An arginine, with its charged tip on a long hydrocarbon stem, stood out on a largely hydrophobic, helical face of the target, a bacterial cyclic nucleotide-binding domain-containing protein. A 90-residue minibinder lay across this face. All structures were predicted by computer, and each outcome is a calculated assessment of the interface, not a measurement.

Target sequence: MEAHGLDRILREHRFFAGLDEESCGVVCGCAKNVRFEAGEYLFRAGEPADQFYLLRHGRVALEVAAPGRGAVTFQTVGEGEIVGVSWLIPPYRWTYDAKAVELVRAIAMDAACLRRKCEADHDLGYEMMKRFVPVLVDRLQNTRLQILDVYGPNG

Starting binder: LFEILRRFARQLLYFLRDEYRKHRKRRRRRAGYDKKYGDKDREMERFLRREMRIVKEIFEELHRLDGGDDDDDDLEELDKEFDDLLDDDN

In silico complex, binder last:
């Protein structure tokens, strides 16, 4: 029963800037509001990538387990950013843990729903690819740089 | 951690290749006068090739940082396959 609020929230989210109203409505059908308390995990590595998240408020730490160090944060994402990008790529399983650092409010997006909508409407699929792929690439580049900063030749 | 990133980069690269192939198939299935290469089709093609190029470079760098001592036919195959895709389309 948050349809009016959710549609507006999606249109205002940076990720959907420029998407027409009809396309936003279709995407909204795959979305719901969620929240996570500080310390809660949005997902764990190895789990099926069934939902990803567009952050509305709060910060999420992306973590890997490092031998001898426990959980190591390699990236932190905040408002206007996306948590969970492995849903797009086979085998559709999370490769990192995602933990709420503080109270997080987000839009949970059903991955299978969105994939179906994109398959049914190739223009929508193109718009989603144009938005998601740069995030994937940027995430990969930033994580690489952070690893080199911590564990590179100087470390 | 390097292994996680290298695997992710490879997965992303193959995903982009598969999307590029789907895009080309969709183009080929258009009937009639599809000699007209639409602006969206050209834009999508350039976009996918650009992203593939970036991800391939990142994968190669991660491979070097990991020592590159894998007996990895994927790297050789990847070079040959992506050289064709990235050089020949335009």
């Amino acid at each position: 029963m948050e349809a009016h609020g959710l549609d507006r929230i999606l249109r205002e989210h940076r990720f959907f800037a420029g998407l027409d109203e009809e396309s936003c409505g279709v995407v909204c059908g795959c979305a719901k509001n969620v929240r996570f308390e500080a310390g809660e995990y949005l997902f764990r590595a190895g789990e099926p990538a069934d939902q990803f998240y567009l952050l509305r408020h709060g910060r999420v730490a992306l973590e890997v387990a490092a031998p001898g160090r426990g959980a190591v944060t390699f990236q932190t994402v905040g408002e206007g950013e996306i948590v969970g990008v492995s849903w797009l790529i086979p085998p559709y399983r999370w490769t990192y843990d995602a933990k709420a650092v503080e109270l997080v409010r987000a839009i949970a997006m059903d991955a299978a729903c969105l994939r179906r909508k994109c398959e049914a409407d190739h223009d929508l699929g193109y718009e989603m690819m144009k938005r998601f792929v740069p995030v994937l690439v940027d995430r990969l580049q930033n994580t690489r740089l952070q690893i080199l900063d911590v564990y590179g030749p100087n470390g | 951690l390097f292994e996680i990133l290298r695997r992710f980069a490879r997965q992303l690269l193959y995903f982009l290749r598969d999307e590029y192939r789907k895009h080309r198939k969709r183009r080929r299935r258009r009937a009639g006068y599809d000699k007209k290469y639409g602006d969206k089709d050209r834009e999508m093609e350039r976009f996918l090739r650009r992203e593939m190029r970036i991800v391939k470079e990142i994968f190669e760098e991660l491979h070097r940082l990991d020592g590159g001592d894998d007996d990895d036919d994927d790297l050789e195959e990847l070079d040959k396959e992506f050289d064709d895709l990235l050089d020949d389309d335009n």

That arginine, Arg144, formed a salt bridge with the binder's Glu61. The binder's first helix ran from the target's Ile147, past Leu140 and Leu136, to Met129, and its second returned from Tyr126 along Val133 and Val137. Each mutation below was made in the binder, and each mutant was compared with the working design, the best found up to that point.

Ile4Trp/Leu16Ile/Glu43Met/Phe47Leu ranked lower than the starting design. Trp4 reached the target's Val64, Phe74 and Thr95, and Ile16 still met Val133. However, Met43 lost the hydrogen bond to the target's Tyr126, and Leu47 gave up Met129 and Val133, which the phenyl ring had covered. These losses may have outweighed the new packing.

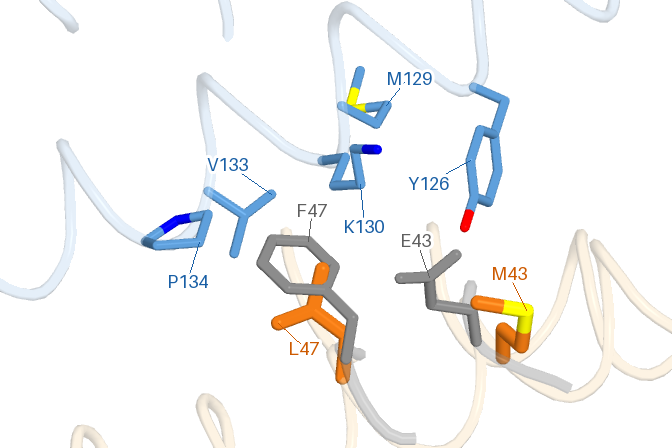
Phe47Leu and Glu43Met near Tyr126, Lys130 and Val133, with old side chains gray, new ones orange and target residues blue. The close-ups each come from a single predicted structure, whose polar contacts are dashed; only those that persist from model to model count as bonds in the text.

Predicted binding was far weaker for Leu1Ile/Leu16Phe/Met44Ile/Glu51Gly. No reliable complex emerged, so the cause could not be traced. The original residues had touched the target at Ile147, Val133 and Tyr126, among others, and glycine may also have loosened the second helix.

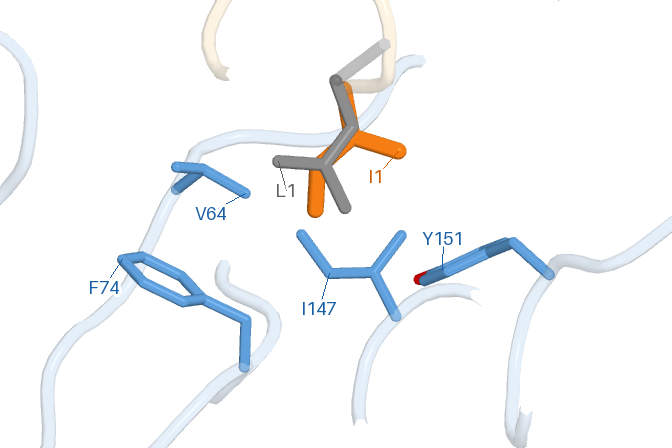
Leu1Ile near the target's Val64, Ile147 and Tyr151.

With Phe2Thr/Glu43Ile/Val55Ala/Leu62Met, the modelled interface deteriorated. Thr2 only grazed the target's Ile147, Ile43 lost the hydrogen bond to Tyr126, and Ala55 fell short of Val137. Met62 moved from Arg144 to Ile147. The smaller side chains probably left hydrophobic surface less well covered.

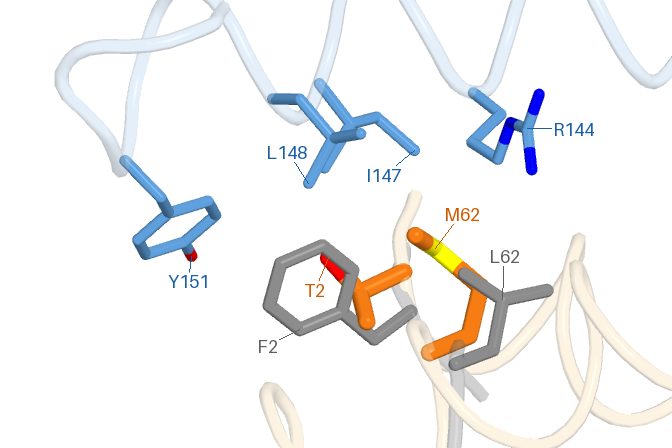
Leu62Met and Phe2Thr near the target's Arg144, Ile147 and Tyr151.

Phe2Lys/Arg26Leu/Met44Phe/Phe47Leu ranked far lower. Lys2 and Leu26 kept their target partners, Ile147 and His122, while Phe44 exchanged Tyr126 for Lys130. Leu47 merely brushed Lys130 and Pro134, again covering less than phenylalanine had. Contacts with Tyr151 and Leu148 also vanished at the far end of the site.

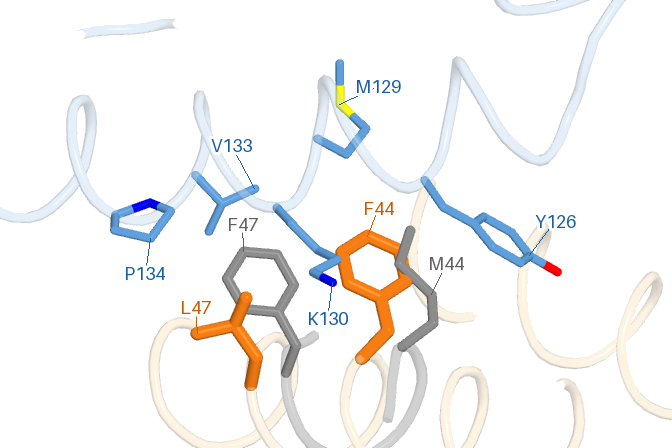
Phe47Leu and Met44Phe beside the target's Tyr126, Met129, Lys130 and Pro134.

Gln11Trp/Leu12Met/Arg26Tyr/Ile54Leu gave much weaker predicted binding and no dependable placement of the binder. Gln11 had skimmed the target's loop from Ile89 to Pro91, and the other three had rested on Leu136, His122 and Val137. Tryptophan might have crowded the loop, but no contacts were available to test that idea.

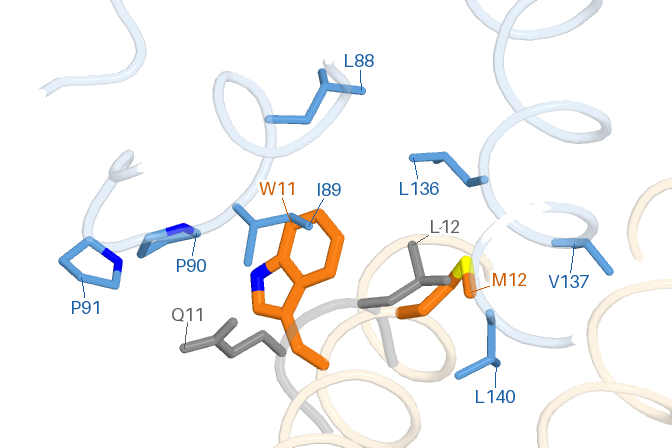
Gln11Trp and Leu12Met near the target's Ile89, Pro90, Pro91 and Leu136.

Leu5Glu/Leu12Phe improved the modelled interface and became the working design. In the first helix, Phe12 extended beyond leucine's partner, the target's Leu136, to Ile89 and Val137, plausibly filling a hydrophobic space between loop and helix. Glu5 still lay against Thr143 and Ile147 but left Leu140 and Arg144, so its charge earned no evident salt bridge.

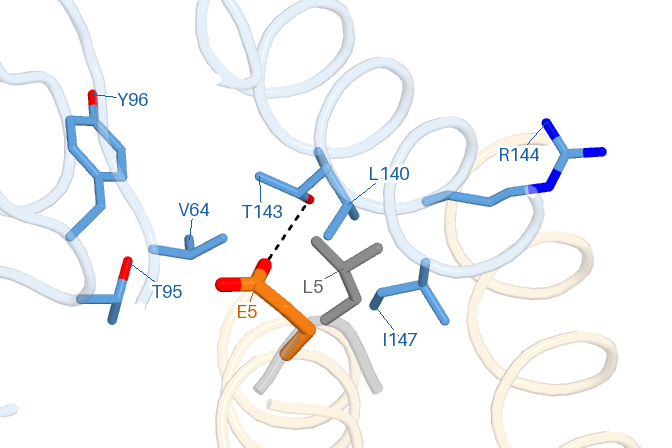
Leu5Glu among the target's Leu140, Thr143, Arg144 and Ile147.

Gln11Asn/Glu43Asp/Met44Phe/Glu51Met left predicted binding about the same and was not kept. Asn11 gained a hydrogen bond to the backbone of the target's Pro90, while the shorter Asp43 lost the salt bridge that Glu43 now made with Lys130. The two effects may have cancelled. Phe44 and Met51 retained their predecessors' partners.

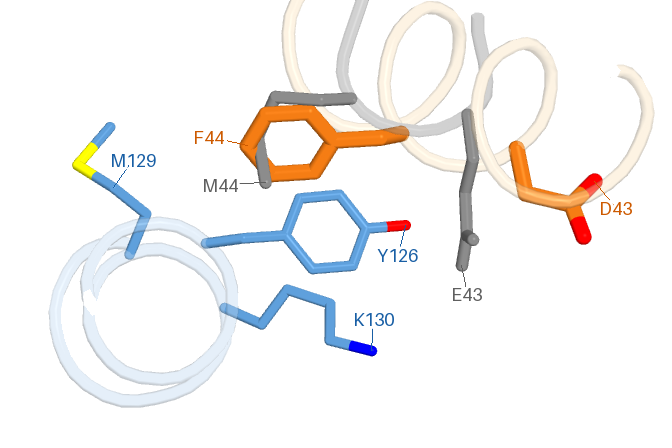
Met44Phe and Glu43Asp beside the target's Tyr126, Met129 and Lys130.

Leu1Phe/Met44Tyr/Leu48Ile/Leu62Ile ranked about level, leaving the working design in place. Phe1 added the target's Val64 to its contact with Ile147, and Tyr44 covered the same residues as methionine. Ile48 lost a faint touch on Met129, and Ile62 shifted from Arg144 to Ile147.

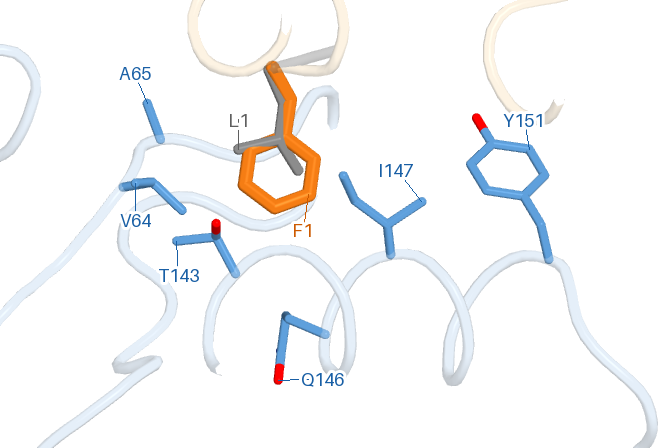
Leu1Phe near the target's Val64, Ile147 and Tyr151.

Lys40Tyr weakened predicted binding. The tyrosine, in the second helix, still leaned on the target's Tyr126 and found a hydrogen bond to the His122 backbone, but the salt bridge to Asp123 was gone. A neutral hydrogen bond apparently did not repay the lost charge pair in this setting.

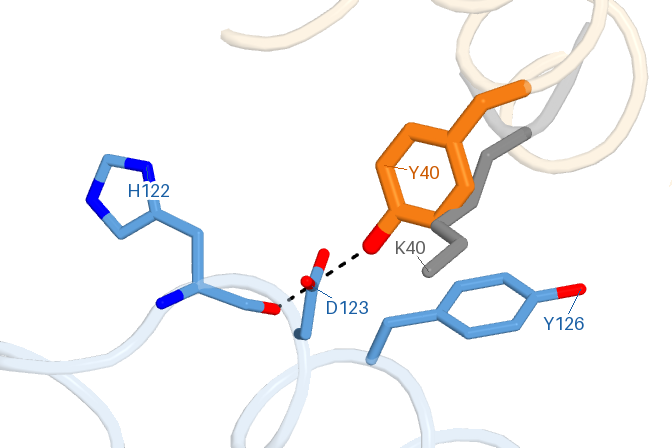
Lys40Tyr beside the target's His122, Asp123 and Tyr126.

The reversion Phe12Leu ranked lower. Leucine touched the same target residues as phenylalanine, Ile89, Leu136 and Val137, so the contacts alone did not explain the difference. The ring may have fitted more closely, and the result suggested that it had contributed to the earlier gain.

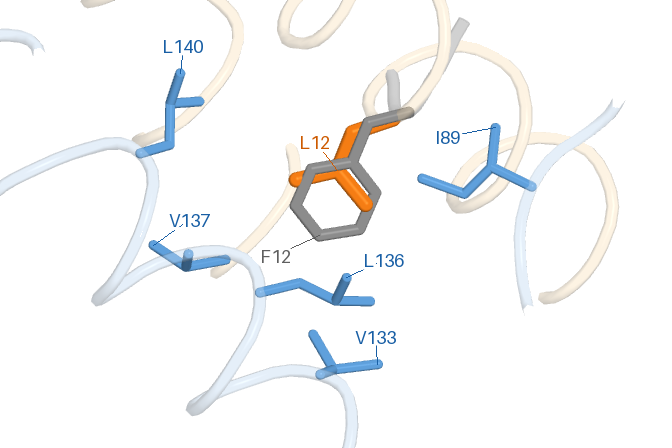
Phe12Leu among the target's Ile89, Leu136 and Val137.

With Phe12Trp, the modelled interface deteriorated sharply, and no trustworthy pose remained. The space bounded by the target's Ile89, Leu136 and Val137 had accepted a phenyl ring but was probably too tight for an indole.

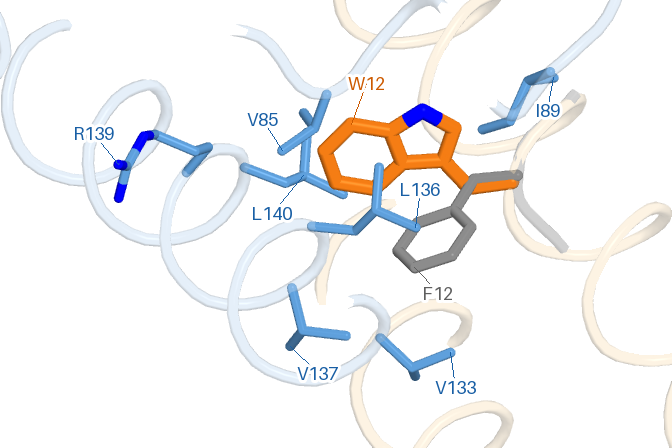
Phe12Trp near the target's Ile89, Leu136, Val137 and Leu140.

Predicted binding was much weaker for Leu1Phe/Ala9Phe/Glu51Thr/Ile54Val. Phe1 moved from the target's Ile147 to Val64, and the binder's Glu5 also lost Ile147. Phe9, Thr51 and Val54 stayed by Leu140, Val133 and Val137, respectively. A bulky ring in place of alanine may have displaced the first helix, though these modest contact changes hardly accounted for so large a drop.

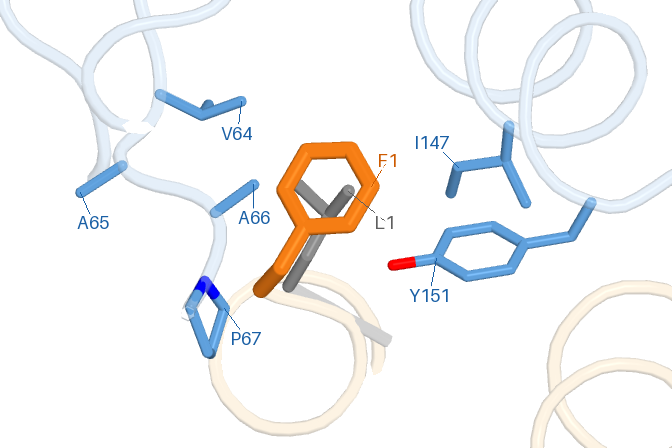
Leu1Phe near the target's Val64, Ala65 and Ile147.

Ile54Glu ranked lower. Glutamate actually made firmer contact with the target's Val137 than isoleucine had. The likely cost was a carboxylate placed beside a nonpolar side chain, with no compensating charge.

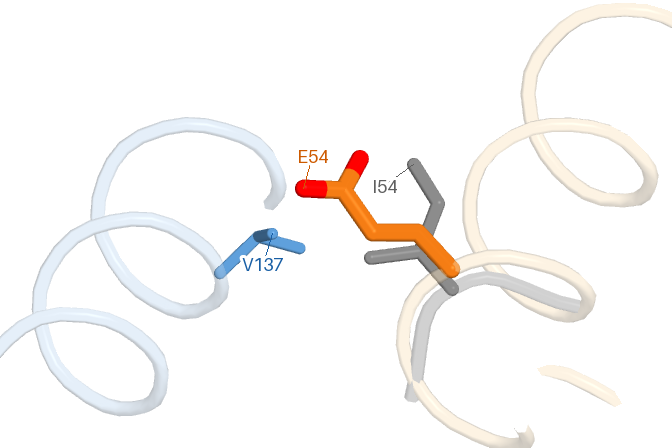
Ile54Glu beside the target's Val137.

The modelled interface deteriorated greatly with Leu1Thr/Asp41Glu/Glu43Met/Glu61Gln. Thr1 lost the target's Ile147, Glu41 lost aspartate's hydrogen bond to Tyr126, and Met43 lost the salt bridge to Lys130. Gln61 held Arg144 by a hydrogen bond in place of a salt bridge. With both ends of the interface affected, no single mutation could be blamed.

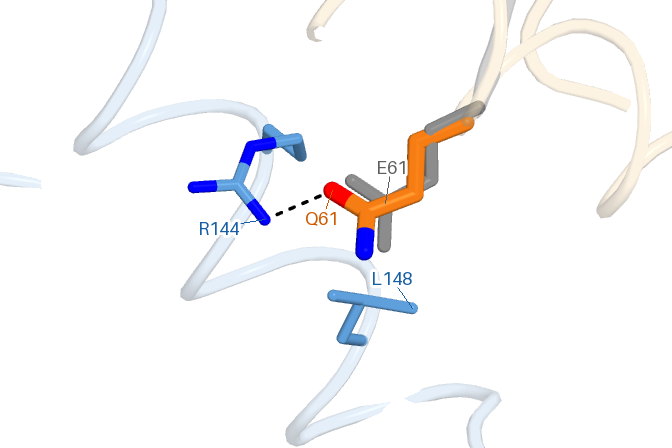
Glu61Gln beside the target's Arg144 and Leu148.

Phe2Leu/Ile4Gln/Phe12Ser/Met44Phe strengthened predicted binding and became the working design. Gln4 added a hydrogen bond to the backbone of the target's Thr95, Leu2 kept Tyr151 but not Ile147, and Phe44 matched methionine's contacts. Ser12 retained only Leu136, while the binder's nearby Phe8 gained Ser86 and Leu140. Such repacking may have offset the missing ring, but serine itself was not shown to help. The binder's Lys40 also lost its salt bridge to Asp123, which was evidently dispensable here.

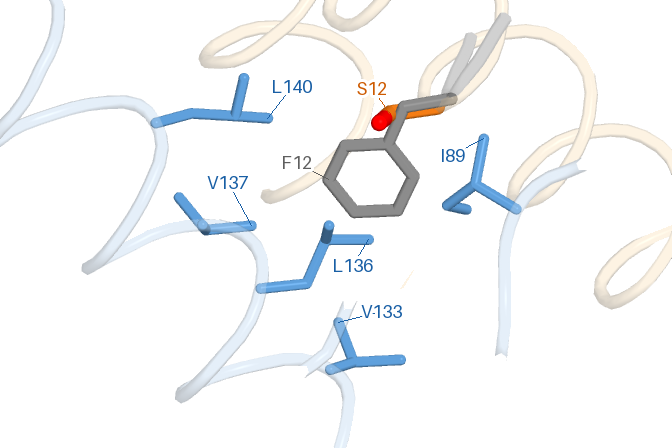
Phe12Ser among the target's Ile89, Leu136 and Val137.

Asp41Ile ranked higher and was carried forward. Aspartate no longer had a steady target contact, whereas isoleucine settled against the target's Tyr126, alongside the binder's Lys40 and Phe44. Replacing an unused charge with a hydrophobic neighbour for that ring probably explained the gain. Farther along the helix, the binder's Leu48 and Val55 picked up Val133 and Val137.

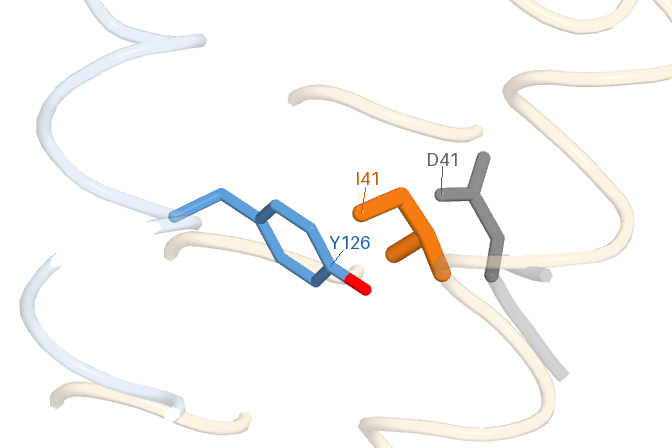
Asp41Ile beside the target's Tyr126.

Ile58Val made little difference to predicted binding and was not retained. The shorter side chain kept the target's Arg144 but released Leu140 and Gln141. The binder's Ile54 gained Val137 and Gln141, perhaps making up the loss.

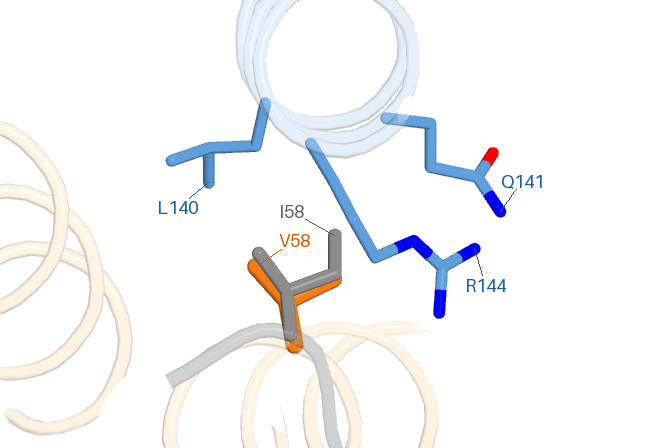
Ile58Val near the target's Leu140, Gln141 and Arg144.

The best design overall combined Phe2Leu/Ile4Gln/Leu5Glu/Leu12Ser/Asp41Ile/Met44Phe. It ranked far higher than the start, and its interface was predicted with confidence.

Final binder: LLEQERRFARQSLYFLRDEYRKHRKRRRRRAGYDKKYGDKIREFERFLRREMRIVKEIFEELHRLDGGDDDDDDLEELDKEFDDLLDDDN

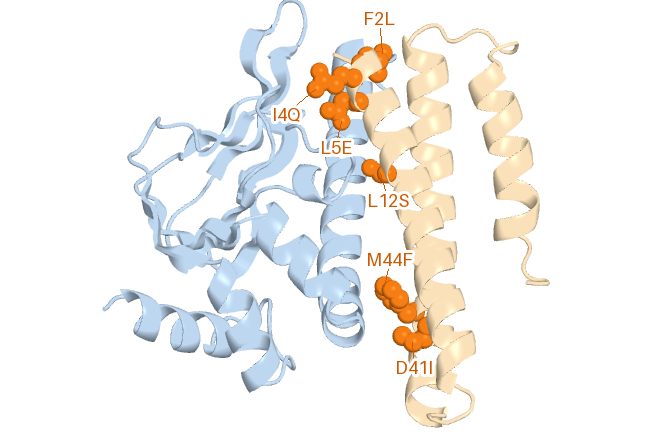
The final complex, with the target pale blue, the binder pale orange and side chains that differ from the start shown as orange spheres.

The predictions favored a binder that covered the target's hydrophobic stripe from Tyr126 to Ile147. The clearest gain came from a hydrophobic residue at binder position 41 against Tyr126, where position 44 accepted methionine or an aromatic ring. Phe8, Phe15, Leu16, Phe47, Val55 and Ile58 carried the central packing, although valine was tolerated at 58. At position 12, phenylalanine outranked leucine when compared directly, and serine served in combination with other mutations.

Polar side chains suited the margins, where the binder's Gln4 met Thr95, Glu5 met Thr143 and Glu61 paired with Arg144. At the opposite end, its Lys22, Arg26 and Arg30 paired with the target's Glu119 and Asp123. The models disfavored tryptophan at 12, glutamate at 54 and tyrosine in place of a charge-paired Lys40. Shrinking Phe47 or neutralizing Glu43 or Glu61 also accompanied weaker predicted binding, though only in mutants that carried other changes.